User: The target is an OB-fold domain-containing protein from an Alcaligenaceae bacterium, and the binder is a nanobody.

Target: MPENDLFQSDPYVVAHPRALPFWEASERDCLLLPRCTSCGNAHWYPRSFCPHCHAENIVWRKASGQGHIYASSALRWRGEQYIVAYITLEEGPVMLTNIVECSIEQAAIGEPVAVQFVRIGRGRKVPVFGLNSR

Starting nanobody: QVQLQESGGGSVQAGGSLRLSCVASGSTDGIVATDWYRQAPGKQRELVAGILPDGGTLYGDFVKGRFTISRDNAKNTVYLQMDSLKPEDTAVYYCAAKSFLGIAIYEEYWGHGTQVTVSS

In silico complex, binder last:
Amino acid sequence: MPENDLFQSDPYVVAHPRALPFWEASERDCLLLPRCTSCGNAHWYPRSFCPHCHAENIVWRKASGQGHIYASSALRWRGEQYIVAYITLEEGPVMLTNIVECSIEQAAIGEPVAVQFVRIGRGRKVPVFGLNSR
Amino acid sequence: QVQLQESGGGSVQAGGSLRLSCVASGSTDGIVATDWYRQAPGKQRELVAGILPDGGTLYGDFVKGRFTISRDNAKNTVYLQMDSLKPEDTAVYYCAAKSFLGIAIYEEYWGHGTQVTVSS
Repeated sequence: MPENDLFQSDPYVVAHPRALPFWEASERDCLLLPRCTSCGNAHWYPRSFCPHCHAENIVWRKASGQGHIYASSALRWRGEQYIVAYITLEEGPVMLTNIVECSIEQAAIGEPVAVQFVRIGRGRKVPVFGLNSR
Repeated sequence: QVQLQESGGGSVQAGGSLRLSCVASGSTDGIVATDWYRQAPGKQRELVAGILPDGGTLYGDFVKGRFTISRDNAKNTVYLQMDSLKPEDTAVYYCAAKSFLGIAIYEEYWGHGTQVTVSS
């Protein structure tokens, strides 16, 4: 099978089958957001119900992959440095994610960011964000 | 492997104050974000506040200026100080924690919630 089928055996993907479209899109470097068809709001973190109105009619919509930093923090984890951040996506939802390829000083409140995709292990691609100012 | 316990809810008159606490136990060294959410009957669950390891904070638009999130790392406790309470703030308040497992990998944990009732 092609290498893009390896993400389908990722234990996290197998455990969350409703999110399969998200992971398929991530393999193509496309960010999808869950959107409730009852109230129209997008949300993050993907769930089987809308956290906004409790309806269970959730669809996936392509997101621009653009946003800005609401708050950020340096994190040391297992001897390495990361940047964790709340970002506000262009579509409205706030997402907790990592900012990559910059210093914590560069990842300031308000800085524009754009999605990038990285592969974790031999499994799925996941979205992270980088500064969109060049 | 993280357990969250909310406390500090109760009944209060409009204009009053409450302080909610969220105590984390278990494998807490990976927690990188702790948020408060609330849900009133017939309403959507909505973000109230969040806090990051360096103290960066996030507040829902409806809450700015009345509530303050803070953290005591020695006690593994996150607080939500709620002042100038209104009947519209009546809801079950939930603590949620995100534990970092690696780049873009987070595990989410929820408490059972604590009821806040504000009477006019």

Where is the site?

Advisor: It lies mostly on the target's strands. CDR2 sits against target residues Y70 to A74 and Y86, while CDR3 reaches from the target's L75, W77 and Y82 across L96 and N98 to I120. Numbering runs sequentially along each chain, without an antibody scheme. All structures and outcomes here are computed predictions, untested by experiment.

User: Round one makes the binder replacements L52P and D54R. What happens?

Advisor: Computed binding goes down sharply. L52 lies against the target's A71, S72, S73 and Y86, whereas proline keeps only Y86. Arginine trades D54's hydrogen bonds with the target's S73 and A74 for a bond to the S72 backbone. Either loss could matter.

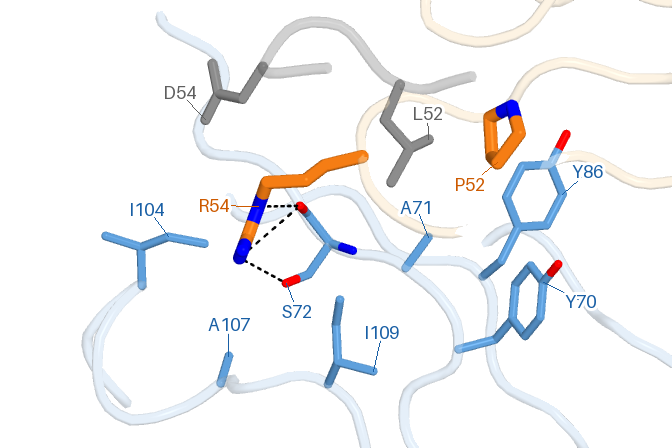
L52P and D54R near target Y70, A71, S72 and Y86, with old side chains gray, new ones orange and target residues blue. Each close-up shows one of several predicted models, with close polar atoms joined by dashes; the discussion ignores those that don't recur across predictions.

User: What about D35V, L58Y and G102Y?

Advisor: This is a far poorer predicted binder, with no reliable placement on the target. Valine cannot make D35's hydrogen bond to the target's Y86, and tyrosines add bulk where L58 meets the target's Y70 and Y86 and G102 grazes its W77. The cause cannot be singled out.

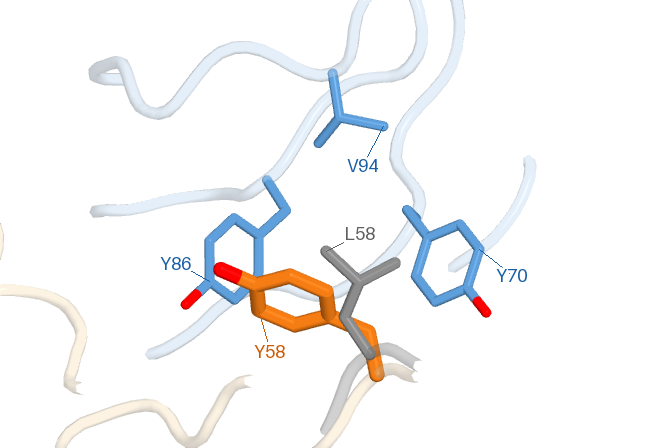
L58Y, overlaid on the earlier pose, with target Y70, Y86 and V94.

User: And F100V, Y106S and E108D?

Advisor: The variant underperforms in silico. Of F100's target partners L75, W77 and Y82, valine retains just W77. Serine gives up Y106's packing and hydrogen bonds around the target's L96 to N98, and the shorter aspartate loses E108's salt bridge to the target's R47.

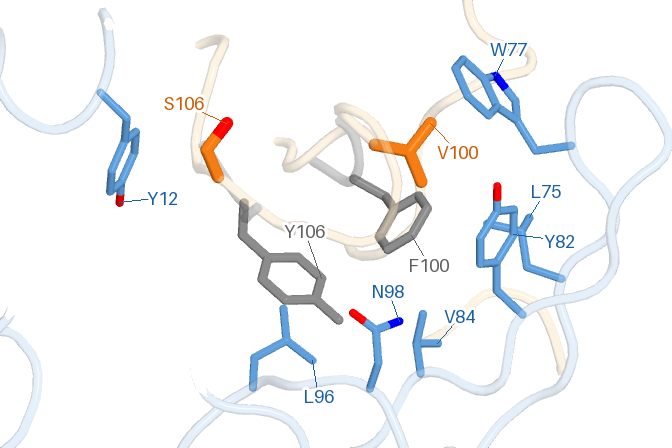
Y106S and F100V with target L75, W77, Y82, L96 and N98.

User: How does Y106T do alone?

Advisor: It comes out far behind in the prediction. Threonine loses the packing against the target's V84, L96 and T97 and the hydrogen bonds to T97 and N98. The binder's E108 salt bridge goes too, suggesting that the large ring helps seat CDR3.

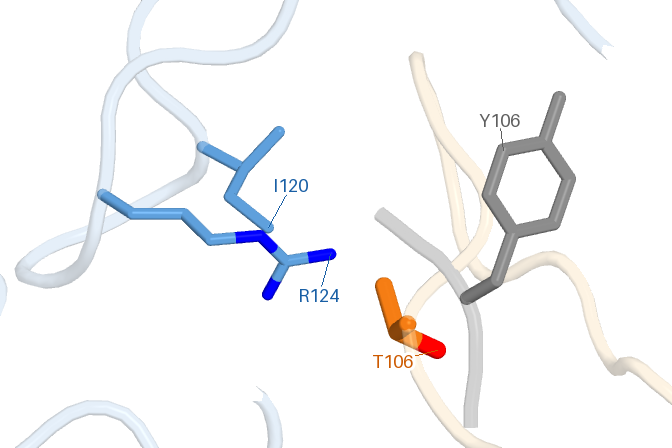
Y106T, with the old binder overlaid on the new pose, near target I120 and R124.

User: What do I51F and I105D do?

Advisor: Computed binding goes up, making this the current lead. In CDR3, D105 exchanges isoleucine's packing on the target's I120 for a salt bridge with its R124. In CDR2, F51 has no lasting target contact, where isoleucine only brushes Y86. The charge pair is a plausible explanation, but neither replacement is tested alone.

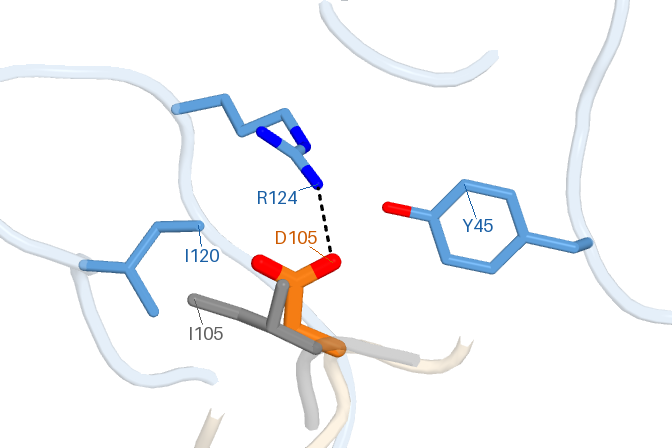
I105D with target Y45, I120 and R124.

User: Suppose K98N and A104I are added.

Advisor: The predicted effect is strongly negative, and no dependable pose emerges. In the current lead, K98 rests on the target's L96, while A104 touches its V126 and makes a backbone hydrogen bond to its N98. Isoleucine may crowd that spot, though shortening the lysine could also hurt.

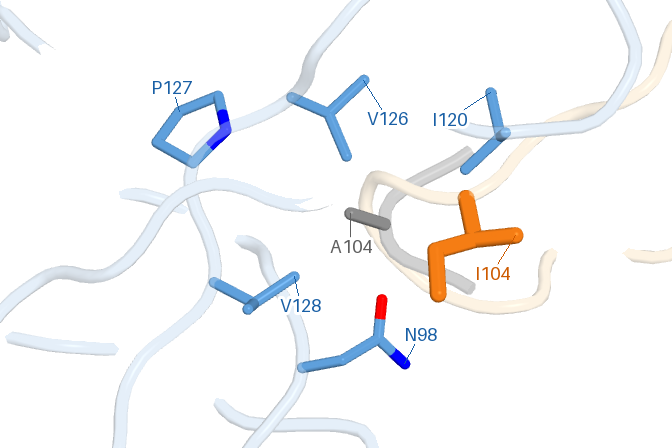
A104I with target N98, I120, V126 and V128.

User: What about P53H with F100W?

Advisor: The pair underperforms in silico. Tryptophan keeps F100's partners and adds the target's N98. Histidine, however, retains only L75 from P53's target contacts with S73, L75 and V84, and the binder's D54 loses its backbone bond to S73. The CDR2 losses may outweigh the extra packing.

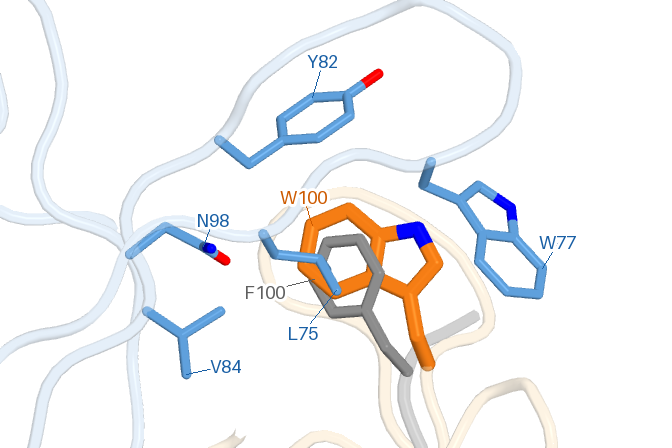
F100W with target L75, W77, Y82 and N98.

User: And D35L with L52M?

Advisor: They give a poorer predicted binder. Methionine extends L52's packing to the target's S72 and V84, but leucine cannot reproduce D35's hydrogen bond to its Y86, and the binder's P53 slips off the target's S73 and L75. Wider packing at one position need not improve the whole.

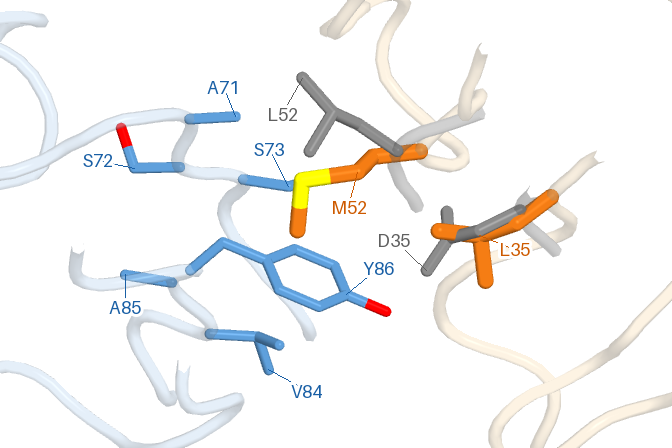
L52M and D35L with target A71, S72, S73, V84 and Y86.

User: How does A104G fare?

Advisor: It comes out ahead in the prediction and becomes the current lead, retaining F51 and D105. Glycine gives up alanine's contact with the target's V126 but keeps the backbone bond to its N98. No new contact explains the gain; perhaps glycine lets the loop settle more comfortably.

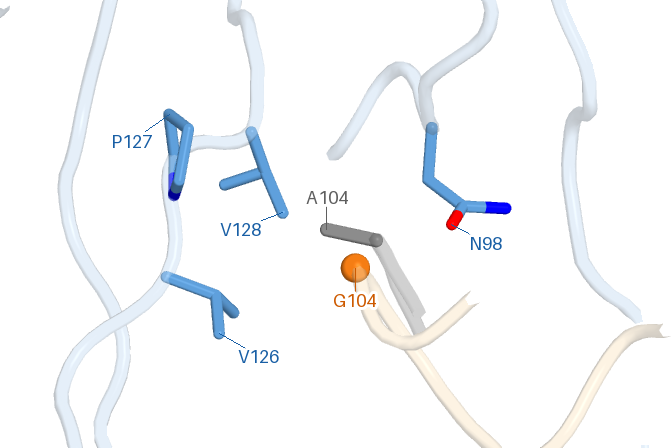
A104G with target N98, V126, P127 and V128.

User: What does I103L change?

Advisor: Computed binding stays about level, so the replacement is not kept. Leucine holds isoleucine's contacts with the target's Y82 and N98 and also reaches V118 and V128. This largely hydrophobic patch seems to accept either shape.

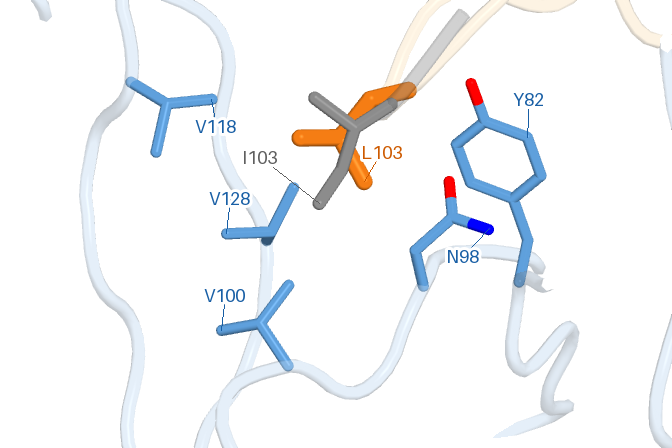
I103L with target Y82, N98, V118 and V128.

User: And P53L with Y106F?

Advisor: The predicted effect is roughly neutral, and the current lead stands. L53 keeps the target's L75 and bonds to S73 through its backbone, but loses V84. F106 lacks tyrosine's hydrogen bonds yet still lies on the target's L96 and T97. Set beside serine and threonine, this suggests the ring matters more than the hydroxyl.

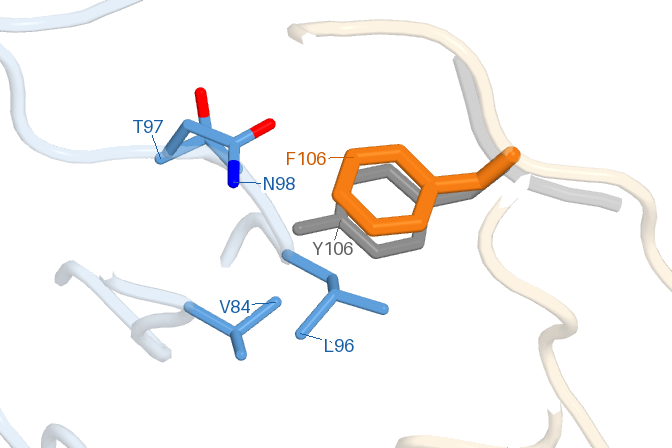
Y106F with target V84, L96, T97 and N98.

User: What happens with A33P, P53D and G104F?

Advisor: Computed binding goes down steeply, leaving the docking uncertain. Proline constrains CDR1 beside the target's Y86 and L96, aspartate brings charge toward its L75 and V84, and phenylalanine adds bulk where G104 bonds to its N98. Any of these could be responsible.

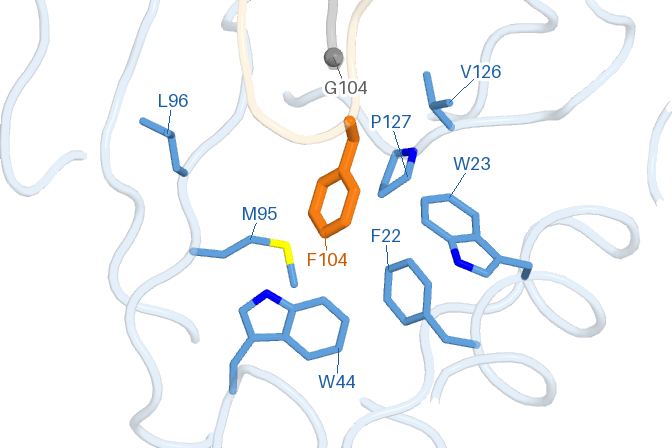
G104F with target W44, L96, V126 and P127.

User: What about L101Q and G104K?

Advisor: The variant underperforms badly in silico, and its pose moves. Q101 rests on the target's W77, which leucine only skims. K104 loses the backbone bond to the target's N98 and grazes I120 and R124, where like charges may repel.

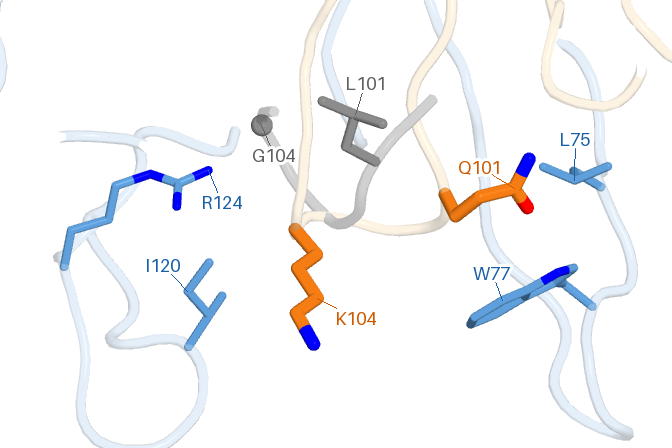
G104K and L101Q, with the old binder overlaid on the new pose, near target L75, W77, I120 and R124.

User: How do G56A, I103L and Y106F do together?

Advisor: They make a better predicted binder, which becomes the current lead. L103 again adds the target's V118 and V128, and F106 packs against its L96, T97 and N98 without tyrosine's hydrogen bonds. Position 56 has no persistent target contact before or after. I103L and Y106F each appear in neutral rounds, so the gain may come from their combination or indirectly from A56.

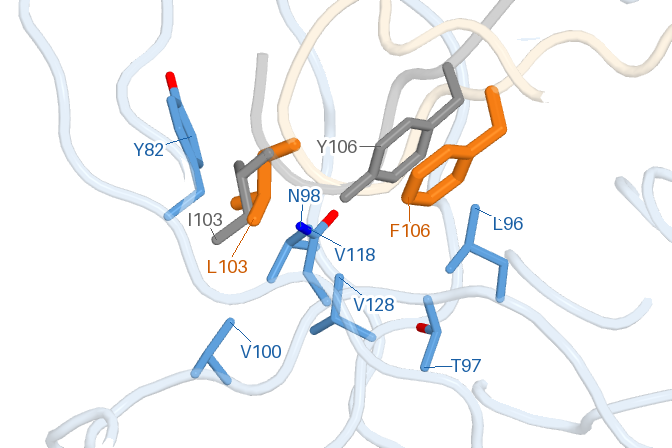
I103L and Y106F with target Y82, L96, T97, N98, V118 and V128.

User: And D35G, L52I and F100I?

Advisor: This set comes out behind in the prediction, with a shifted pose. Glycine loses D35's hold on the target's Y86, I52 keeps A71 but not S73 or Y86, and I100 lets go of the target's L75 and N98. The damage may be shared.

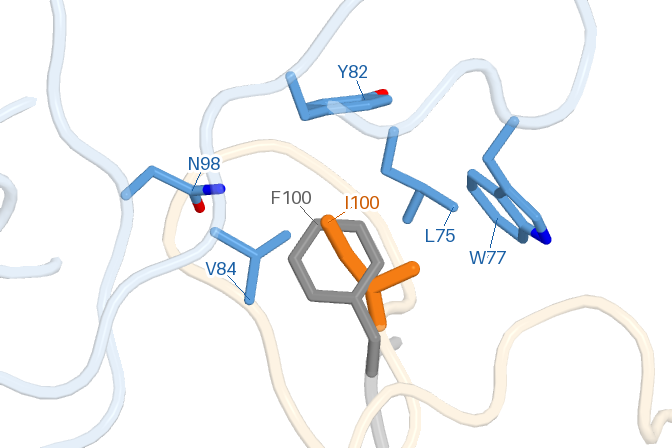
F100I with target L75, W77, Y82 and N98.

User: What follows from L103F and G104Y?

Advisor: The predicted effect is heavily negative. Y104 takes over L103's target partners Y82, N98, V118 and V128, leaving F103 with only glancing contacts. G104's backbone bonds to the target's Y45 and N98 vanish, as does the binder's E108 salt bridge. Filling the patch this way appears to disturb the loop.

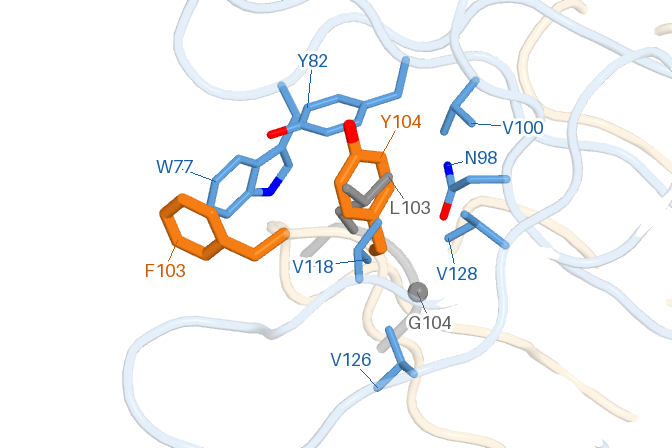
G104Y and L103F with target Y82, N98, V118 and V128.

User: What does L52R do?

Advisor: Computed binding goes down by a wide margin. Arginine keeps none of leucine's packing on the target's A71, S73 and Y86, the binder shifts, and its D35 loses the bond to Y86. A long, charged side chain probably fits this spot poorly.

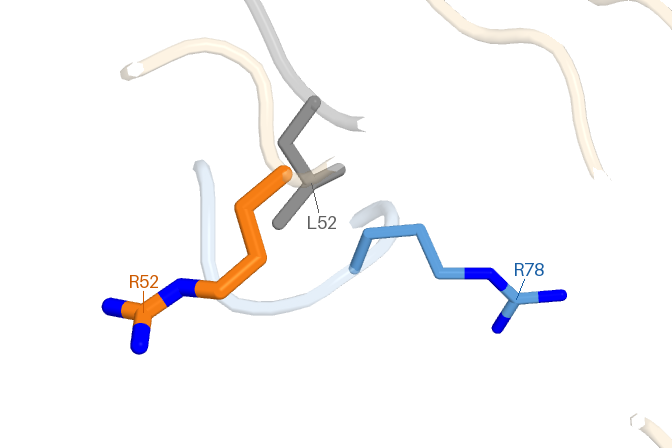
L52R, with the old binder overlaid on the new pose, near target R78.

User: Which design is best overall?

Advisor: The round fourteen design, carrying I51F, G56A, I103L, A104G, I105D and Y106F. It far outperforms the starting nanobody in silico, and its interface is predicted with confidence.

Final nanobody: QVQLQESGGGSVQAGGSLRLSCVASGSTDGIVATDWYRQAPGKQRELVAGFLPDGATLYGDFVKGRFTISRDNAKNTVYLQMDSLKPEDTAVYYCAAKSFLGLGDFEEYWGHGTQVTVSS

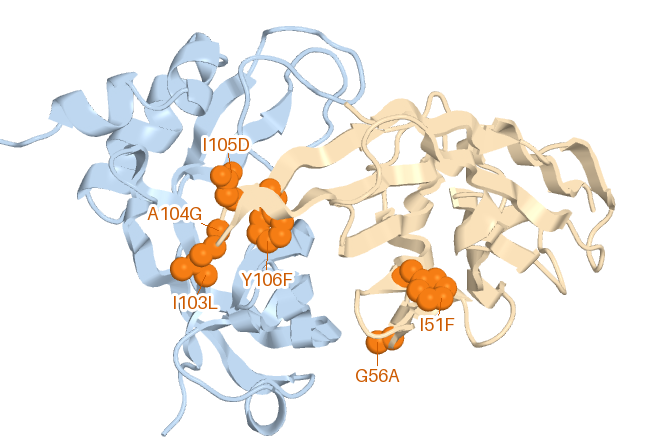
The whole final complex, with the target pale blue, the binder pale orange and side chains that differ from the start as orange spheres.

User: So what does this target want from a binder?

Advisor: In CDR3, the predictions favor an aromatic ring at 106 over the target's L96 and T97, and glycine at 104, its backbone bonded to the target's N98. Leucine or isoleucine suits 103, beside the target's Y82. The best design also sets F100 against the target's L75, W77 and Y82, and pairs acidic D105 and E108 with the target's R124 and R47.

Around the target's Y86, the predictions favor keeping the binder's L52 and L58 for packing and D35 for hydrogen bonding, though only 52 is varied alone. They disfavor arginine at 52 and small polar residues at 106. Large side chains at 104 also look worth avoiding, since every variant carrying one is a much poorer predicted binder, albeit always alongside other replacements.